Scientist: The target is an SRPBCC family protein from Streptomyces.

Target sequence: MSEQRDGTDPVRRLHVMAAGVRGARVAEHVVPAPFEEVWPVMAALDFLPDLARIRVLGVDGDRIEAVARSRYGFRAHLRGYRRPGWCWMQSRFLIVGLAAVPAPGTDGPATLVALTGGVRVPGRAAVLPFGTLRELHTATRRLEDRMRVRAARPGG

Starting minibinder: DKEEIEAKAKAYRKFYKLWKKERKANKDVPAKEFAKKFLKRFRKYLKEEGLAKTRAERKEAAEDFLILIAFGDGLFDAADEVIEEEF

The two are predicted to dock like this:
Amino acid sequence: MSEQRDGTDPVRRLHVMAAGVRGARVAEHVVPAPFEEVWPVMAALDFLPDLARIRVLGVDGDRIEAVARSRYGFRAHLRGYRRPGWCWMQSRFLIVGLAAVPAPGTDGPATLVALTGGVRVPGRAAVLPFGTLRELHTATRRLEDRMRVRAARPGG
Amino acid sequence: DKEEIEAKAKAYRKFYKLWKKERKANKDVPAKEFAKKFLKRFRKYLKEEGLAKTRAERKEAAEDFLILIAFGDGLFDAADEVIEEEF
């Protein structure tokens, strides 16, 4: 088993869960930074501009609760599970999934990141992704930009 | 391994349809009891189909399936109890 653990790698796990949710899409990106630097930035949950803001309310072991607030005043109370490299949160109508795993890099350590999300609309069988694949890729590239700016700035 | 991911996802979608149908027909069964019995069938299916080869992988897949179902159907407390007891 190429995994050094008893479970599935987090990115593969995210794809399986997203595929089980009709209409959800997954965007992947390789960030040229080590997992230990990338995951904390992802776990801050502040790189998702199309959701106005996600704020963590509490954590109990792997369990996480948060509120998502749109700029239009809508609120969603999210519940889910978060651990290193994996976070899946949802309410009745909002789904957010994040995954990260170390990956081979060309010029040093790299991390494969993945993102999924969507909105359940009453009366529809499939979720509406909260972003097209293009918008999900934008979010993952925004993450890369944050990592690159952090690495570069102090040396000016 | 895209084929493996798709095969697992197909199992999730199949069992999600079964869950919705059977849950509707068994609304009087406590959610925790219903989920435990249903997950036993799901884990057996994964094993028989070779979709999750280790016990740890089957446990993880069942936990993920339960998370998808419970949060979609508003069964958060029952799901948390099952996860604490079974996983």

All structures and binding outcomes here are computed predictions, not experimental measurements.

What happens in the first round, with A9→F + E60→L + F76→Y in the binder?

Colleague: It ranks lower than the start. In helix 3, E60 hydrogen bonds to target T8 and forms a salt bridge with target R13; leucine touches both but can make neither bond. F9 reaches target G20, while Y76 leaves target R79 for S91 and R92. The lost polar bonds may matter, but the mutations aren't separated.

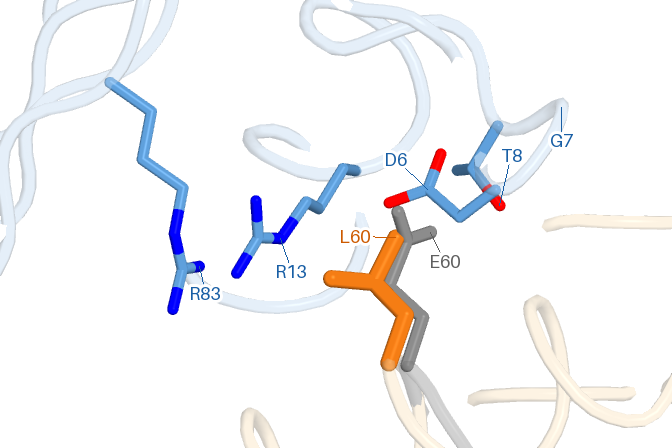
E60→L beside target T8 and R13, with the old side chain gray, the new one orange and target residues blue. Here and below, any dashes link polar atoms that lie close in one sampled model; the text follows the consensus of the predictions, so the two can differ.

Scientist: And E60→S + D64→K + I83→F?

Colleague: That ranks far lower, with no reliable placement on the target. E60 and D64 both paired with target R13, and I83 rested against target Y81. Removing both acids and putting a lysine near that arginine could be the trouble.

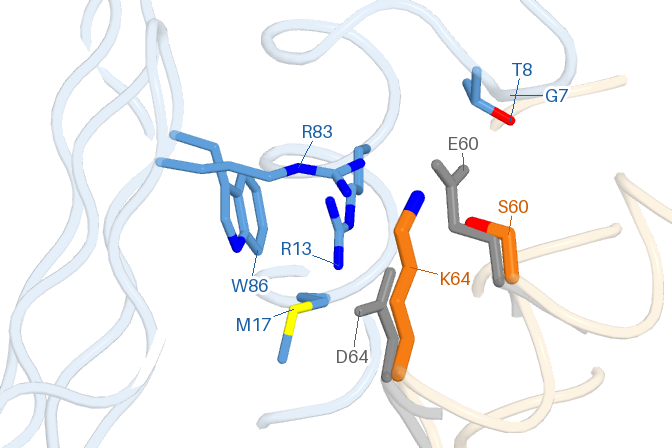
D64→K and E60→S, overlaid on the earlier design's pose, near target T8, R13 and M17.

Scientist: What about E60→T + D64→L?

Colleague: Again the design ranks far lower, and its position is uncertain. No positive charge is added this time, so losing both salt bridges to target R13 looks like the common cause.

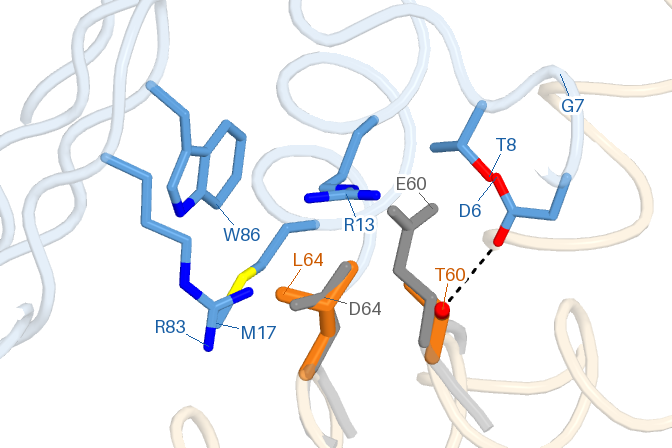
E60→T and D64→L near target T8, R13 and M17.

Scientist: How does D77→E + D80→L do, in helix 4?

Colleague: It ranks lower. E77 keeps the salt bridge to target R79. L80 lies against target R63 and Y81 but gives up aspartate's salt bridge and hydrogen bond to them, and binder I83 slips off Y81. Either loss might contribute.

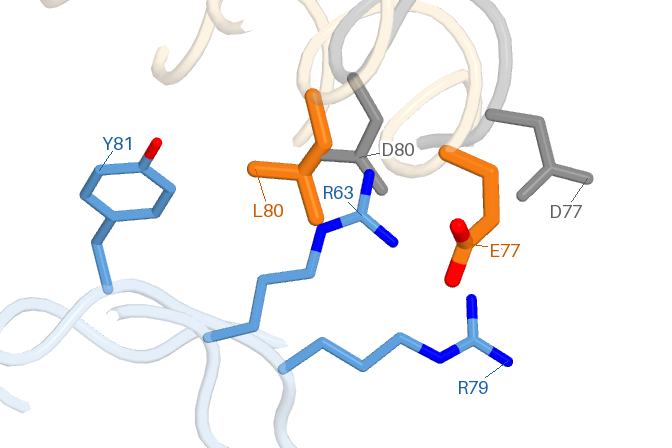
D80→L and D77→E with target R63, R79 and Y81.

Scientist: Next is K8→R + A9→S + D80→S.

Colleague: This one also ranks below the start. In helix 1, R8 still touches target V16 but brings its positive charge close to target R12, probably a repulsion. S9 stays against target A19. S80 keeps the hydrogen bond to target Y81, while binder D77 takes over the salt bridge to target R63.

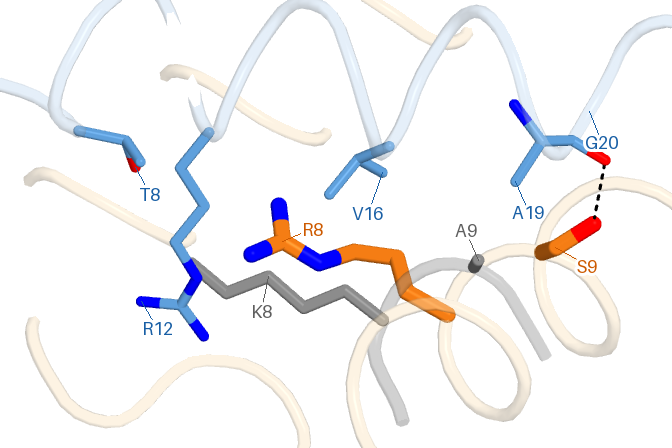
A9→S and K8→R facing target R12, V16 and A19.

Scientist: What does L68→F + D80→F give?

Colleague: It ranks about level, so the start remains the current lead. In helix 3, F68 keeps leucine's contact with target M17, trades W88 for G20 and R120, and hydrogen bonds to R120 through its backbone. F80 meets target R63 and Y81 without aspartate's polar bonds. Gains and losses may cancel.

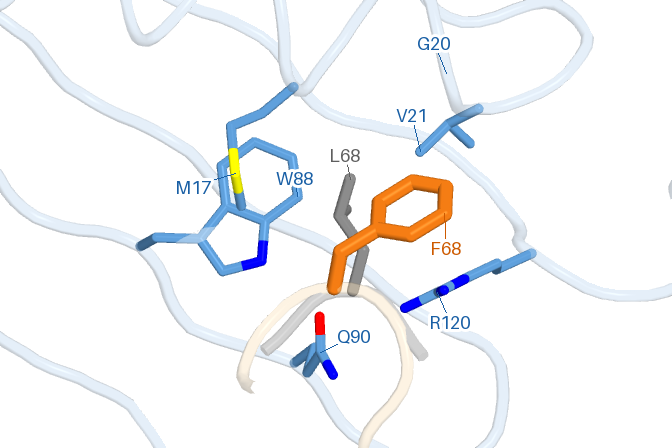
L68→F among target M17, G20, W88 and R120.

Scientist: And E4→D + A9→E + L68→V?

Colleague: The ranking drops. The shorter D4 loses the salt bridge to target R12, and E9 puts a charge against the nonpolar target residues V16 and A19, plausibly a poor match. Binder I5 also loses touch with target H15 and V16. V68 retains target M17 and W88 and adds G20, so I suspect helix 1.

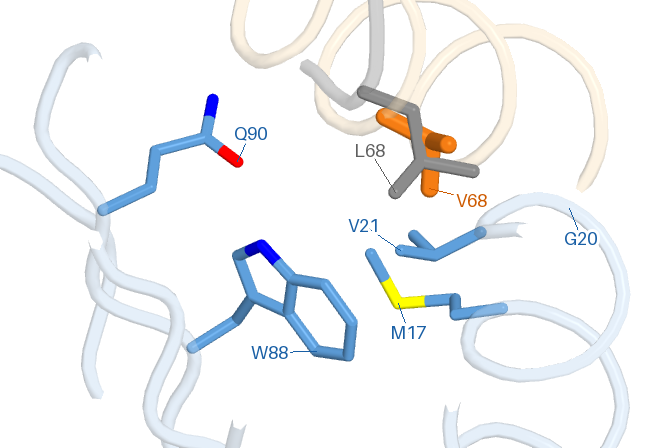
L68→V beside target M17, G20 and W88.

Scientist: Where does A56→H + D77→E land?

Colleague: Lower than the current lead. H56, in helix 3, touches target D6 as alanine did. E77 now only grazes target R79, and the missing salt bridge may count, although the same mutation kept it in round four.

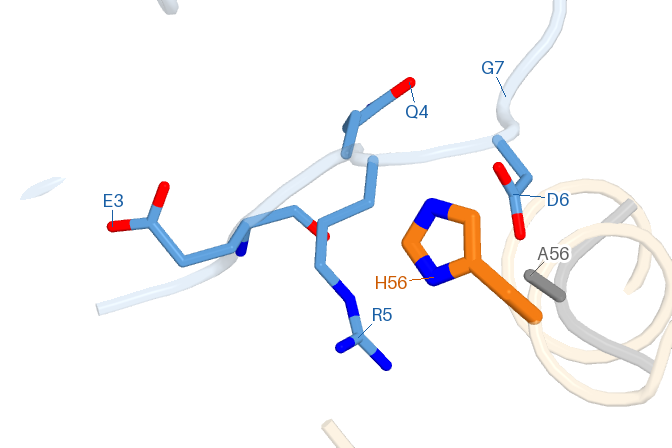
A56→H next to target D6 and G7.

Scientist: How about I5→W + A9→V?

Colleague: That pair ranks lower. I5 sat against R12, H15 and V16 on the target's helix; tryptophan loses R12, and binder E4's salt bridge to it goes too. V9 touches target A19 just as alanine did. The extra bulk may disturb how the helices meet.

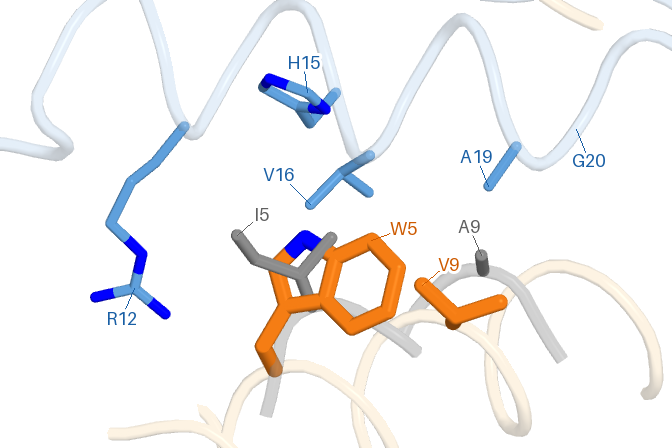
I5→W and A9→V along target R12, H15, V16 and A19.

Scientist: What comes of R13→E + E60→N?

Colleague: A far lower ranking, with no dependable binding pose. The binder's R13 hydrogen bonded to the backbone of target A19, and glutamate has no side-chain donor for that. N60 cannot form a salt bridge with the target's own R13. Disturbing both patches at once may be too much.

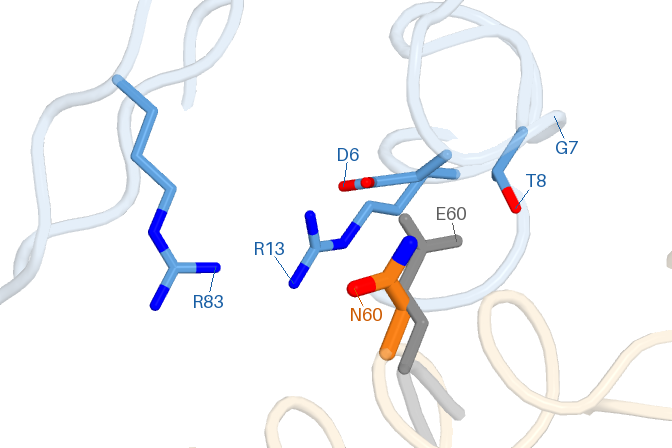
E60→N near target G7, T8 and R13.

Scientist: And A9→S + E57→D?

Colleague: The ranking is essentially unchanged, and neither is kept. In helix 3, E57 only brushed the target's loop, whereas D57 touches G7 and hydrogen bonds to T8. S9 loosens the contact with target A19, perhaps offsetting that.

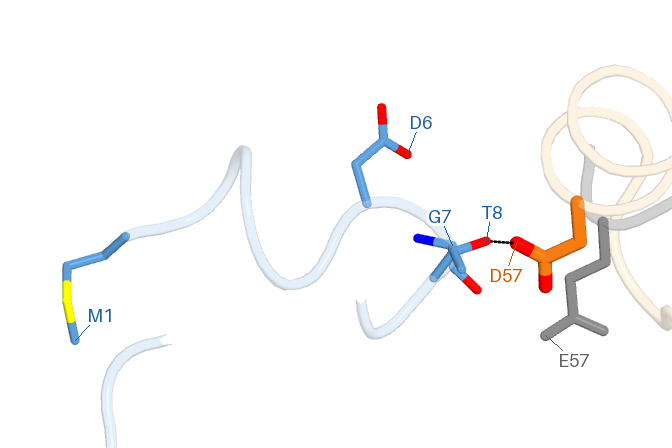
E57→D by target D6, G7 and T8.

Scientist: What about I5→L + D80→M?

Colleague: It ranks lower. Leucine keeps target H15 and V16 but, like tryptophan, misses R12. M80 touches target R63 and Y81 without the polar bonds. Either could be responsible, though F80 lacked those bonds too in a design that held level.

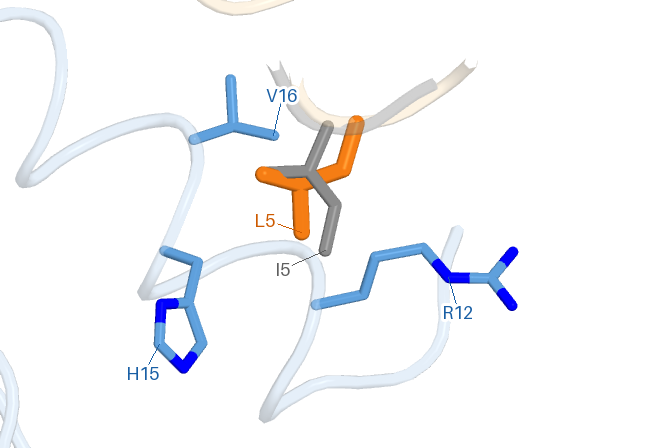
I5→L with target R12, H15 and V16.

Scientist: Then I5→M + F76→L?

Colleague: This ranks much the same as the current lead and isn't adopted. Flexible methionine preserves isoleucine's contacts with target R12, H15 and V16. In the loop before helix 4, L76 keeps target R79 and adds Q90 and S91. Binder E4 loses its salt bridge to R12, which hints that it is dispensable.

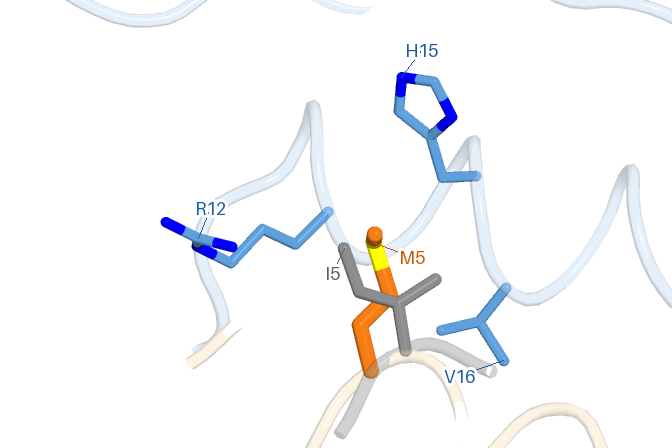
I5→M with target R12, H15 and V16.

Scientist: How does E4→Q + K8→L fare?

Colleague: It ranks higher and becomes the current lead. Q4 replaces the salt bridge to target R12 with a hydrogen bond. L8 contacts target V16 as lysine did, but offers a nonpolar partner and removes a positive charge near R12, which may help. Binder Y16 also gains a hydrogen bond to target R120. Neither mutation appears alone, so the credit stays with the pair.

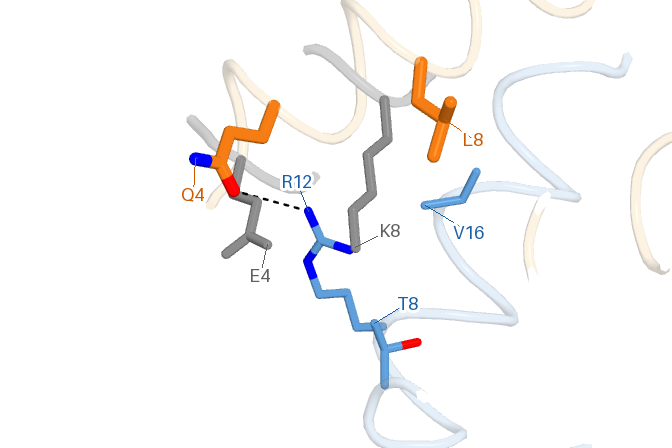
K8→L and E4→Q beside target R12 and V16.

Scientist: On that design, what does Y16→M + F71→Y do?

Colleague: The ranking rises, and both carry forward into the current lead. M16, in helix 1, gives up tyrosine's bond to target R120 and settles against G20, where the lack of a side chain leaves room for close approach. Y71, in the loop after helix 3, touches target R79 and Q90 as phenylalanine did. The contacts don't clearly explain the gain.

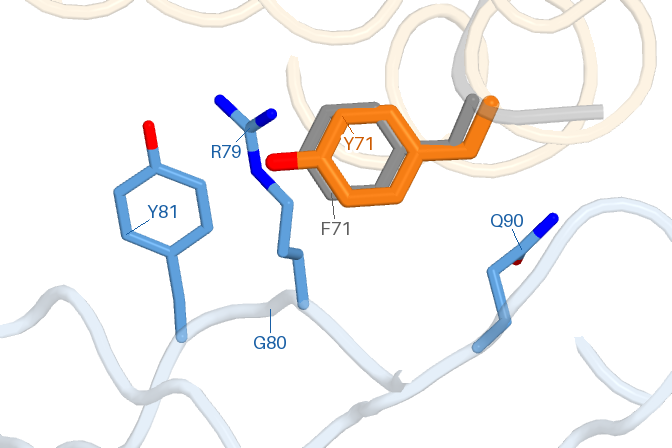
F71→Y near target R79 and Q90.

Scientist: And E60→R + L68→F + D80→F?

Colleague: Together they rank higher, and all are kept. F68 regains target M17, which leucine had lost in the current lead, and retains G20 and the backbone bonds to Q90 and R120. F80 exchanges its polar bonds for contact with target R79. R60 loses glutamate's bonds and sits near the like charges of target R13 and R83, yet still lies along T8 and R13, while binder D64 keeps its salt bridge. Better nonpolar contact may outweigh the repulsion. The two phenylalanines made no difference in round six, but that was another background, so R60 can't be singled out.

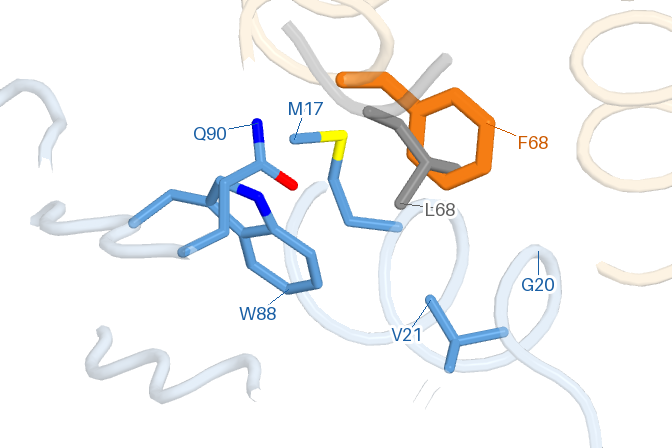
L68→F among target M17, G20 and Q90.

Scientist: Which design is best overall?

Colleague: That last one, which ranks far higher than the start and has a confidently predicted interface. It carries E4→Q + K8→L + Y16→M + E60→R + L68→F + F71→Y + D80→F.

Final sequence: DKEQIEALAKAYRKFMKLWKKERKANKDVPAKEFAKKFLKRFRKYLKEEGLAKTRAERKRAAEDFLIFIAYGDGLFDAAFEVIEEEF

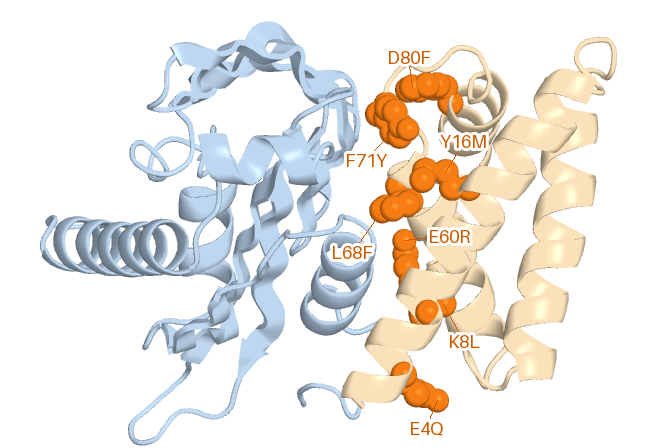
The final complex, with the target pale blue, the binder pale orange and side chains that differ from the start as orange spheres.

Scientist: So what does this target want from a binder?

Colleague: The predictions favor a largely nonpolar face on helix 1, with binder I5, L8, A9 and Y12 covering the target's helix from R12 to A19, and binder R13 bonding to A19's backbone. Methionine seems tolerated at position 5. Designs with tryptophan or leucine there, arginine at 8, or phenylalanine, valine or glutamate at 9 rank lower, though always alongside other mutations.

In helix 3, they favor hydrophobic I67 and F68 over target M17 and its neighbors, with backbone bonds to Q90 and R120, followed by aromatic Y71 against target Q90 through R92. In helix 4, F80 and I83 meet target R79 and Y81, and E84 pairs with R63. Position 80 need not be acidic, but leucine, methionine and serine appear only in lower-ranking designs.

Target R13 appears to want an acidic partner, supplied by binder D64. Position 60 can do without its acid, as the long arginine shows, but every design with a short polar residue there, plus a change at binder 64 or 13, loses its predicted pose. Above all, the predictions argue against removing the acids at 60 and 64 together.